# Substitutions in an antibody Fv against the Elstera head decoration protein

The target was the head decoration protein from Elstera, possibly a single domain of it: MAKTLTQSAVALQIVHETDAKYCREEASLLRGHAYPAGLILGIVTEDGADKGKFGPHDPTATDGRAAVAAILIYRQYPDDTVPVSGPPVRVAVLRRGPASVTEGSLIRHPSIDTVAEKAAQDADLLATLGIRVLPQA

The starting Fv, numbered sequentially along each chain, was: VH: QVQLQQPGAEVVKPGASVRLSCKASGYIDEYGRTNWVKQRPGQGLEWIGNIFPYNGDTNHNEKFKSKATLTADTSSSTAYMQLSSLTSDDSAVYYCARTPFLLYSFPYWGQGTTLTVSS VL: DVQMTQSPASLSVSVGETVTITCRASENIGKAVAWYQQKQGKSPQLLVYAASKLEAGVPSRFSGSGSGTQYSLKINSLQSEDFGSYYCQHAKLSPPTFGSGTKLEIK

Co-folded model of the target and the binder:
């Protein structure tokens, strides 16, 4: 049986942004991960070569990425991946509000999978970044 | 709910190479990784390496870097591990297992291939 | 490499008892810990991931806990189908390592 592949979304659904130049930043990505649009990101705070780079938000991380820091706006081409080797990858991220995004366009860490856990993360995004998550339509 | 299919057994001679397969079916997390795990009789579990099938990136346990070559064929949803220069120490059950996107755990396992290296 | 020191190596207990298996990591692994059950002749089955998240379909008598370097798997009110071997694992740093295992035998 052949598997069916669905092309990932091109971009995060941003419903409202006070000022895109203020809310968005250019960021450098950790290599060796997949980066679909809407992925919630953390920032590496651990000293070393990767300090200041963004990677997937991960509640189990020890390098600083356990704290939410941004949301990825655009998928990575050609295949959403950033291979382990290659030139630096710089991308646009939604770094701060006032902004609103749709829940359906967010990609959370899979361990955040209950209604209560998702609600807590949404509250954290609002409190930490000023980004409001709107209910799925 | 991916299912992983492995051949049940392989018998090979010392010094030969063998290519073990792991075919995925059902819902496949396209950003997940396929891992390979060795277990000798009565022993614990030993990670060999993994492959990110979408772009072919691999990671190896240094112990197995010269022993194991990992590849994947996305058109057939099949991952492969080639073991070279086989010795009796390579006789074991070899599992494939999938790690979903962004997780570190192995929720999906094949049934294992029993490799016997025998003259 | 991160070493996962698992204890005890074996345990003989009665149905209905509560069992705790522990794993110590040689460095902080940030709750990137999984627990597996392996019955003789079968592949491992995931019980707990992210230190404390229960895998779908796993009975609620299983629970995981811990942080930093110390992690535990607890089995409340042990059932006869719970015998087998148990392994902890980290997979965050390369190479992922498994604990040496705990063989759980029911009296």
């Amino acid at each position: 049986m052949a598997k069916t592949l669905t092309q990932s979304a091109v971009a995060l659904q941003i419903v409202h942004e006070t000022d895109a130049k203020y809310c968005r930043e250019e960021a450098s990505l950790l290599r060796g991960h997949a980066y679909p649009a809407g992925l919630i990101l953390g920032i590496v705070t651990e000293d070393g070569a990767d300090k200041g780079k963004f990677g997937p938000h991960d509640p189990t991380a020890t390098d600083g990425r356990a704290a939410v820091a941004a949301i990825l706006i655009y998928r990575q081409y050609p295949d959403d991946t950033v291979p382990v080797s290659g030139p630096p990858v710089r991308v646009a991220v939604l770094r701060r509000g006032p902004a609103s995004v749709t829940e359906g366009s967010l990609i959370r860490h899979p361990s955040i999978d209950t209604v209560a856990e998702k609600a807590a993360q949404d509250a954290d995004l609002l409190a930490t970044l000023g980004i409001r998550v709107l209910p799925q339509a | 709910q991916v299912q992983l299919q492995q051949p049940g057994a392989e018998v090979v001679k010392p010094g030969a190479s063998v290519r073990l397969s792991c075919k995925a079916s059902g819902y496949i997390d396209e950003y997940g990784r396929t891992n390979w795990v060795k277990q000798r009789p009565g022993q614990g579990l030993e990670w060999i390496g993994n492959i990110f099938p979408y772009n072919g990136d691999t990671n190896h346990n240094e112990k197995f870097k010269s022993k194991a070559t990992l590849t994947a064929d996305t058109s057939s949803s099949t991952a492969y591990m080639q073991l070279s220069s086989l010795t009796s120490d390579d006789s074991a059950v070899y599992y494939c297992a999938r790690t979903p996107f962004l997780l570190y755990s192995f929720p999906y396992w094949g049934q294992g291939t029993t490799l016997t290296v025998s003259s | 490499d991160v070493q996962m020191t698992q204890s005890p190596a074996s345990l003989s207990v009665s149905v209905g008892e509560t069992v705790t298996i522990t794993c110590r990591a040689s460095e902080n692994i940030g709750k990137a810990v999984a627990w597996y059950q392996q019955k003789q002749g079968k592949s491992p089955q995931l019980l707990v991931y992210a230190a404390s998240k229960l895998e779908a379909g796993v009975p609620s008598r299983f629970s995981g806990s811990g942080s930093g370097t110390q992690y535990s798997l607890k089995i409340n009110s042990l059932q006869s189908e719970d015998f087998g071997s148990y392994y902890c694992q980290h997979a965050k740093l390369s190479p992922p390592t498994f604990g040496s295992g705990t063989k759980l035998e029911i009296k």

All structures and binding effects were predicted by computation, and none was measured experimentally.

Round 1. Heavy-chain Y31V replaced a CDR-H1 tyrosine that lay against target A34, P36 and D80 and hydrogen-bonded to D80. Predicted binding was greatly reduced, so the starting design remained the parent, the best design so far. The variant could not be placed reliably on the target. Valine probably lacked the reach to cover this patch, and it had no hydroxyl to offer the aspartate.

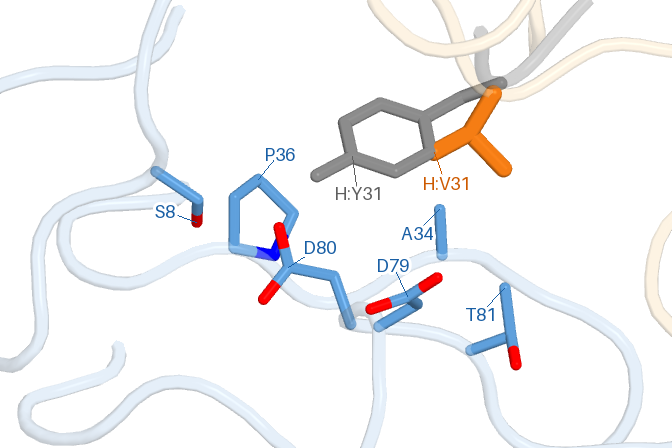
Heavy-chain Y31V is shown with the old side chain in gray, the new one in orange, and target residues including A34, P36 and D80 in blue. In every panel, a dashed line is a polar contact in that particular model; only those that persist from model to model count as bonds in the text.

Round 2. In CDR-H3, heavy-chain F101I exchanged a ring that rested on target A34, P36 and L39 for a branched aliphatic side chain. The substitution was predicted to diminish binding sharply and was dropped. No dependable bound arrangement emerged. Hydrophobicity alone was apparently not enough for this nonpolar patch, which may need the broad, flat face of phenylalanine.

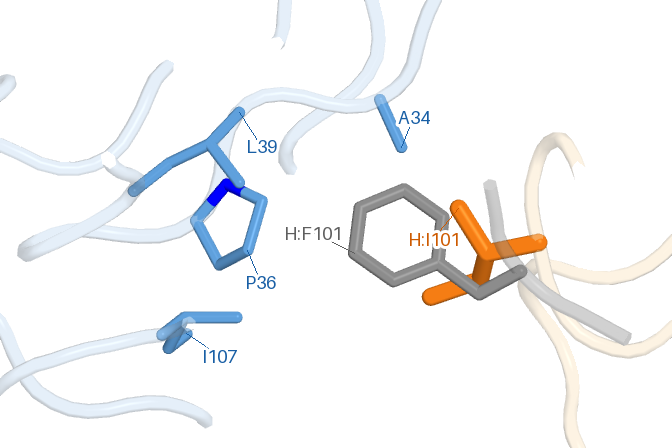
Heavy-chain F101I is overlaid on the parent's pose beside target A34, P36, L39 and I107.

Round 3. Light-chain G30Y put a large ring on a CDR-L1 glycine that only grazed target T60 and T62. Predicted binding was much reduced, and the parent was kept. The variant's position on the target was uncertain. Tyrosine may have crowded the threonines, or the loop may have needed a backbone shape that glycine adopts more easily.

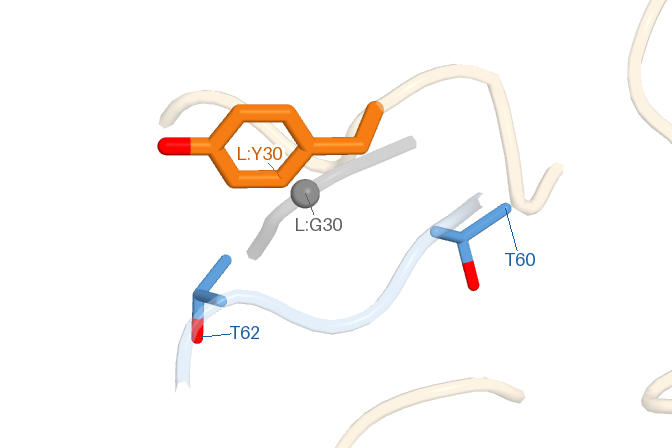
Light-chain G30Y is shown with target T60 and T62.

Round 4. Heavy-chain L103R introduced a charge at a CDR-H3 leucine that sat against target P110. This was predicted to diminish binding greatly and was not retained. Arginine still met the proline, but heavy-chain R33 and N55 lost their hydrogen bonds to target G32 and T81, and heavy-chain D57 left target P83. Accommodating a long, charged side chain at a nonpolar contact may have shifted the whole heavy chain.

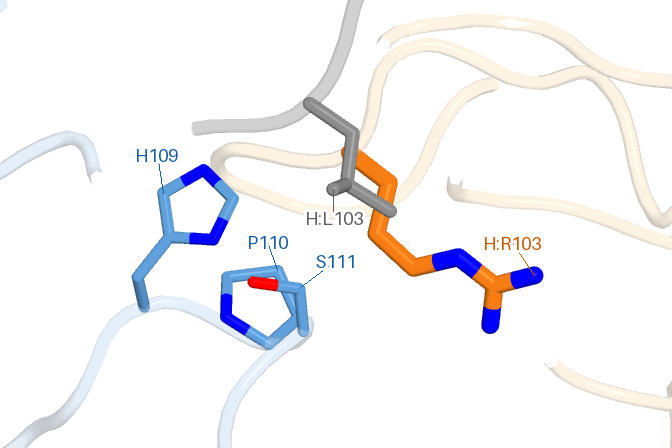
Heavy-chain L103R appears beside target H109, P110 and S111.

Round 5. Light-chain K53R altered a CDR-L2 lysine that touched target S111, hydrogen-bonded to its backbone and formed salt bridges with target D113 and E117. Predicted binding was strongly reduced, so lysine stayed. Arginine made all the same contacts, and the only loss was between light-chain framework residue Y49 and target S111. The bulkier guanidinium may have displaced that tyrosine, but the contacts did not explain so large an effect.

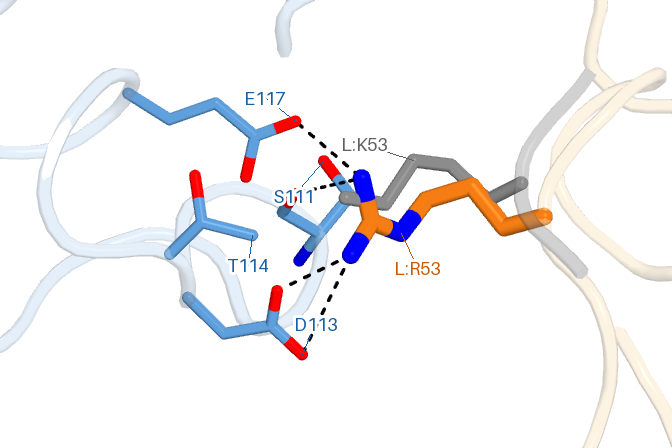
Light-chain K53R is shown with target S111, D113, T114 and E117.

Round 6. Light-chain A32G removed the methyl group from a CDR-L1 residue at the fringe of target T60. Predicted binding was essentially unchanged, and the parent stood. Glycine brushed the threonine just as lightly, suggesting that the methyl contributed little.

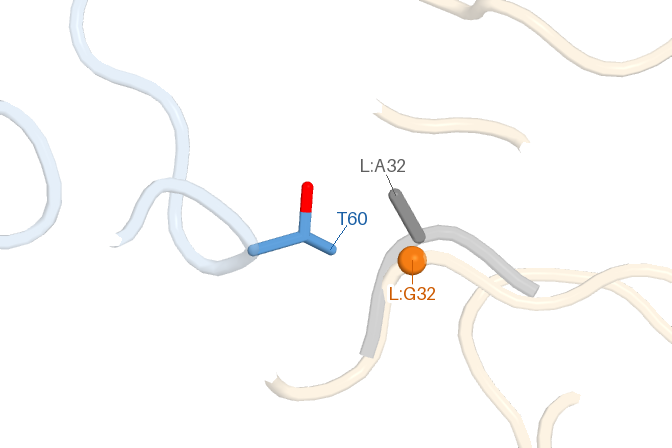
Light-chain A32G appears near target T60.

Round 7. Heavy-chain R33S shortened a CDR-H1 arginine that hydrogen-bonded to the backbone of target G32. The substitution was predicted to diminish binding and was set aside. Serine made no lasting contact, heavy-chain F52 parted from target T81, and heavy-chain D57 lost its contact with target P83 and its hydrogen bond to the V84 backbone. Heavy-chain Y31 gained a hydrogen bond to target S8, and heavy-chain Y54 reached target A34, without making up the difference. The long arginine probably helped hold neighboring CDR-H2 against the target.

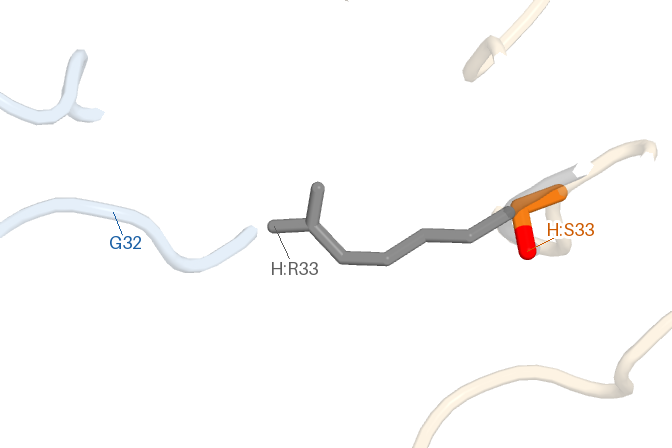
Heavy-chain R33S is shown with target G32.

Round 8. In CDR-H2, heavy-chain N55Y replaced an asparagine that hydrogen-bonded to target T81. Predicted binding was reduced, and asparagine was kept. Tyrosine leaned on the threonine without that bond, while heavy-chain R33 and D57 lost their bonds to the target backbone at G32 and V84. The ring's bulk likely pushed these polar partners apart.

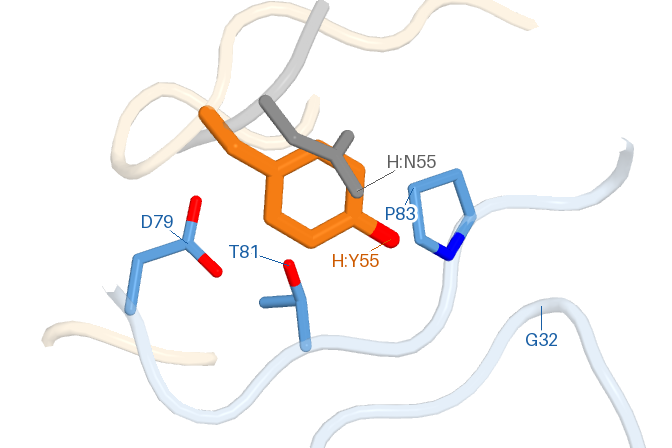
Heavy-chain N55Y appears among target G32, D79, T81 and P83.

Round 9. Heavy-chain N55L swapped the same hydrogen-bonding partner of target T81 for a nonpolar residue of similar size. Here predicted binding was greatly reduced, leaving the parent in place. Leucine contacted target T81 and P83, but the same bonds to the target backbone disappeared, and heavy-chain D57 lost its hold on P83. Both substitutions at this position seemed to gain local packing at the cost of more valuable polar contacts.

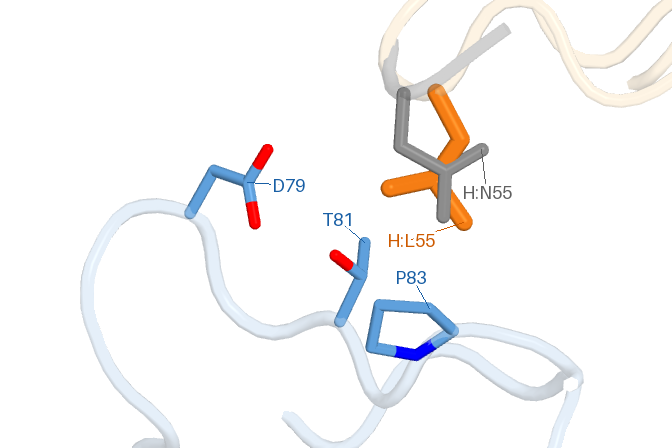
Heavy-chain N55L is shown with target D79, T81 and P83.

Round 10. Heavy-chain L103P placed proline at the CDR-H3 leucine next to target P110. It was predicted to diminish binding severely and was discarded. The modelled complex was too uncertain to assign contacts. Proline restricts the backbone and removes an amide hydrogen, so it may have distorted the loop. Together with round 4, this suggested a need for a nonpolar side chain on an ordinary backbone.

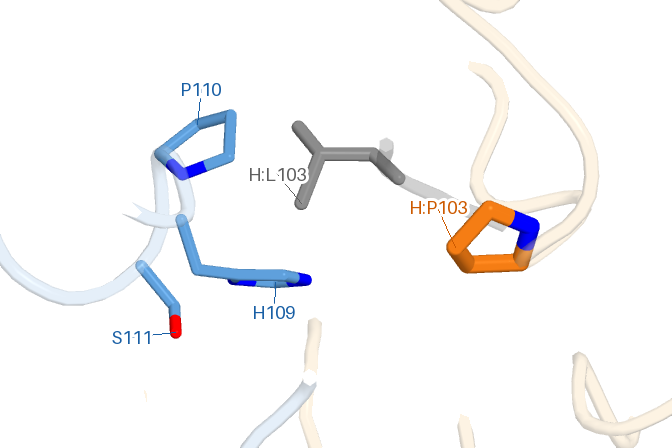
Heavy-chain L103P is overlaid on the parent's pose beside target H109, P110 and S111.

Round 11. Heavy-chain R33N put a short amide in place of the arginine that bonded to the target G32 backbone. Predicted binding was sharply reduced, and arginine stayed. Like serine, asparagine found no stable partner, and the same contacts of heavy-chain F52 and D57 with target T81, P83 and V84 were lost. Insufficient reach could account for both results, though it did not explain why asparagine fared worse.

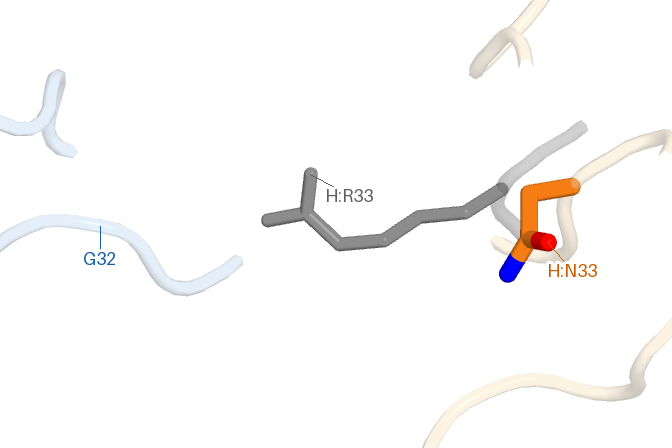
Heavy-chain R33N is shown with target G32.

Round 12. Heavy-chain Y54K replaced a CDR-H2 tyrosine that lay across target D79 and T81. The substitution was predicted to boost binding, and this variant became the parent. Lysine kept both contacts, and heavy-chain N55 now nestled against target T81. A positive charge probably suited the acidic target loop bearing D79 and D80, although no salt bridge was seen. The slimmer side chain may also have let its neighbor settle closer.

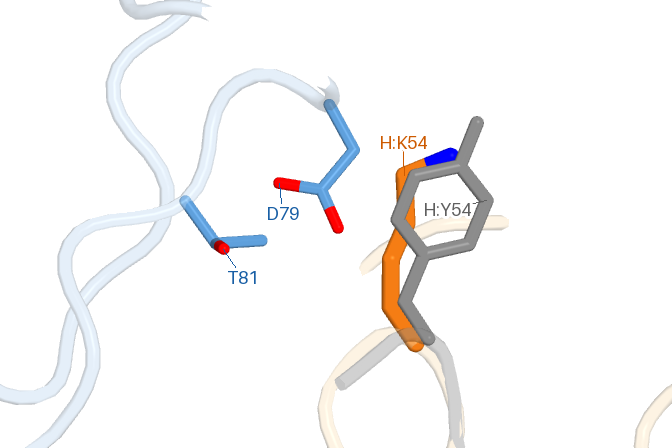
Heavy-chain Y54K appears beside target D79 and T81.

Round 13. On the parent carrying heavy-chain K54, light-chain K31R changed a CDR-L1 lysine that rested on target T60. This left predicted binding about unchanged and was not adopted. Arginine met the same threonine, so either long, basic side chain seemed able to serve there.

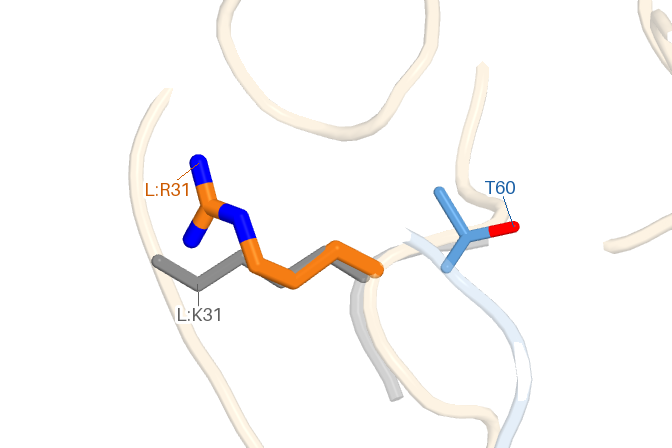
Light-chain K31R is shown with target T60.

Round 14. Light-chain P96S replaced a CDR-L3 proline that had no persistent contact with the target. Predicted binding was improved, and the substitution joined heavy-chain Y54K in the new parent. Serine did not engage the target either, and light-chain K92 drew away from target A61 and T62. The contacts did not explain the gain. One possibility is that removing proline relaxed the loop or adjusted the pairing of the heavy and light chains.

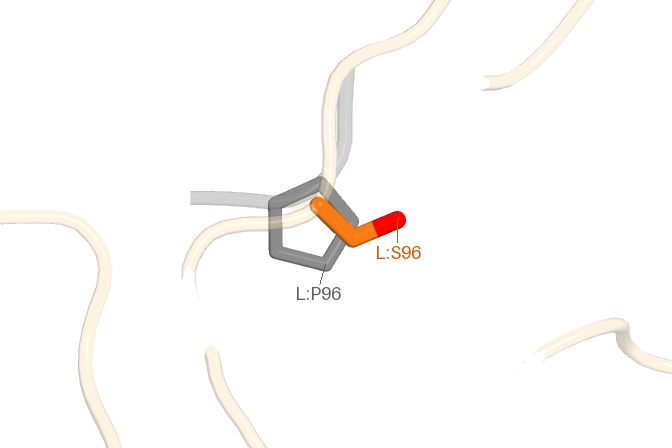
Light-chain P96S is shown with no target residue near enough to draw.

Round 15. Also in CDR-L3, light-chain L93I moved the branch point of a leucine that skimmed target G32 and H33. Predicted binding was reduced, so leucine was retained. Isoleucine lost that faint contact. Heavy-chain Y104 regained its starting packing and hydrogen bond with target D58, and light-chain K92 regained its bond to the target T60 backbone. These gains left the result unexplained, though branching nearer the backbone may have strained the loop.

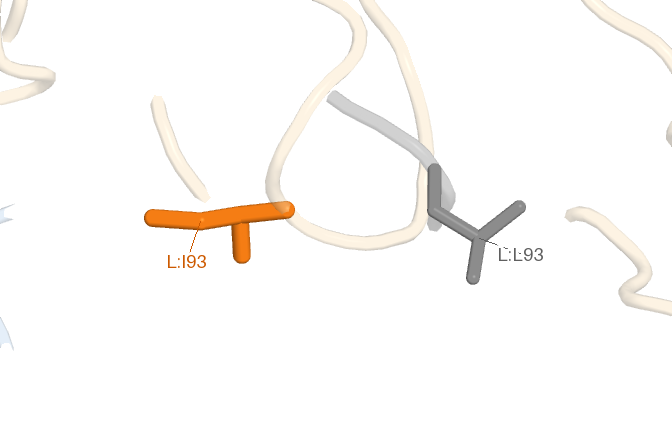
Light-chain L93I is shown with the parent overlaid on the variant's pose and no target residue near enough to draw.

Round 16. Heavy-chain Y104H put a smaller ring at a CDR-H3 tyrosine that, in this parent, only lightly touched target H33 and D58. Predicted binding was effectively unchanged, and the parent was kept. Histidine stayed at the edge of target D58, while heavy-chain L102 gained contact with target L39. The tyrosine appeared to contribute little in this arrangement.

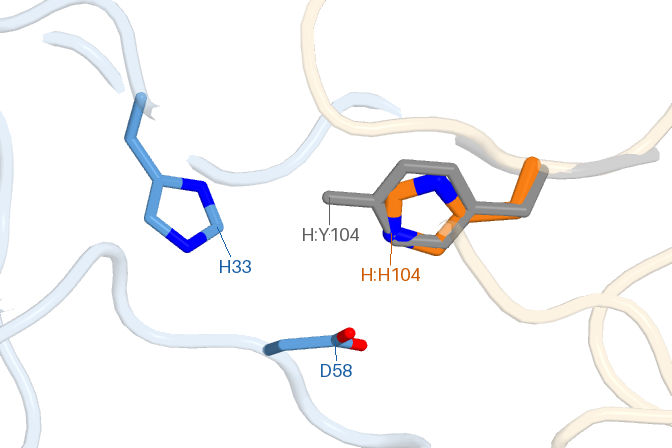
Heavy-chain Y104H appears beside target H33 and D58.

The best design carried heavy-chain Y54K and light-chain P96S. Its predicted binding was greatly improved over the start, and its interface was modelled with confidence.

Its sequence was: VH: QVQLQQPGAEVVKPGASVRLSCKASGYIDEYGRTNWVKQRPGQGLEWIGNIFPKNGDTNHNEKFKSKATLTADTSSSTAYMQLSSLTSDDSAVYYCARTPFLLYSFPYWGQGTTLTVSS VL: DVQMTQSPASLSVSVGETVTITCRASENIGKAVAWYQQKQGKSPQLLVYAASKLEAGVPSRFSGSGSGTQYSLKINSLQSEDFGSYYCQHAKLSPSTFGSGTKLEIK

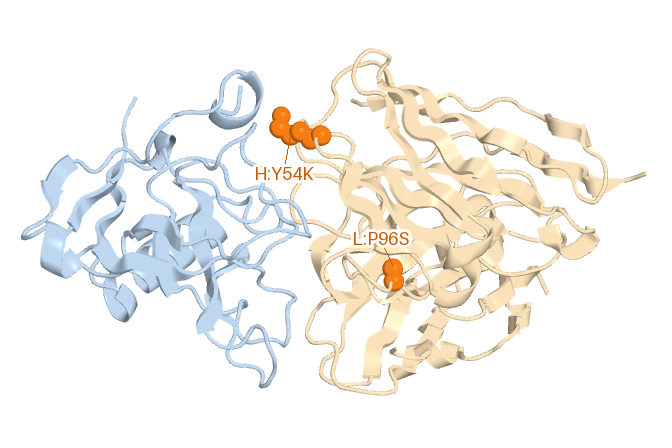
The final complex is shown with the target in pale blue, the binder in pale orange, and the side chains of heavy-chain Y54K and light-chain P96S as orange spheres.

The predictions favored aromatic rings at heavy-chain Y31 and F101 over the target patch around A34 and P36, where smaller aliphatic residues were very costly. In CDR-H3, heavy-chain L102 and L103 covered target H109 and P110. The former was never varied, and the latter tolerated neither arginine nor proline. Among polar contacts, the predictions favored a long arginine at heavy-chain 33 to reach the target G32 backbone, a small polar asparagine at heavy-chain 55 beside target T81, and lysine rather than arginine at light-chain 53 facing target D113 and E117.

They also favored lysine over tyrosine at heavy-chain 54, near target D79, and serine over proline at light-chain 96, away from the contact surface. Light-chain 31 and 32 and heavy-chain 104 each accepted a conservative substitution without benefit. The predictions argued against a bulky ring at light-chain 30, isoleucine at light-chain 93, and added packing at heavy-chain 55 that came at the expense of hydrogen bonds to the target backbone at G32 and V84.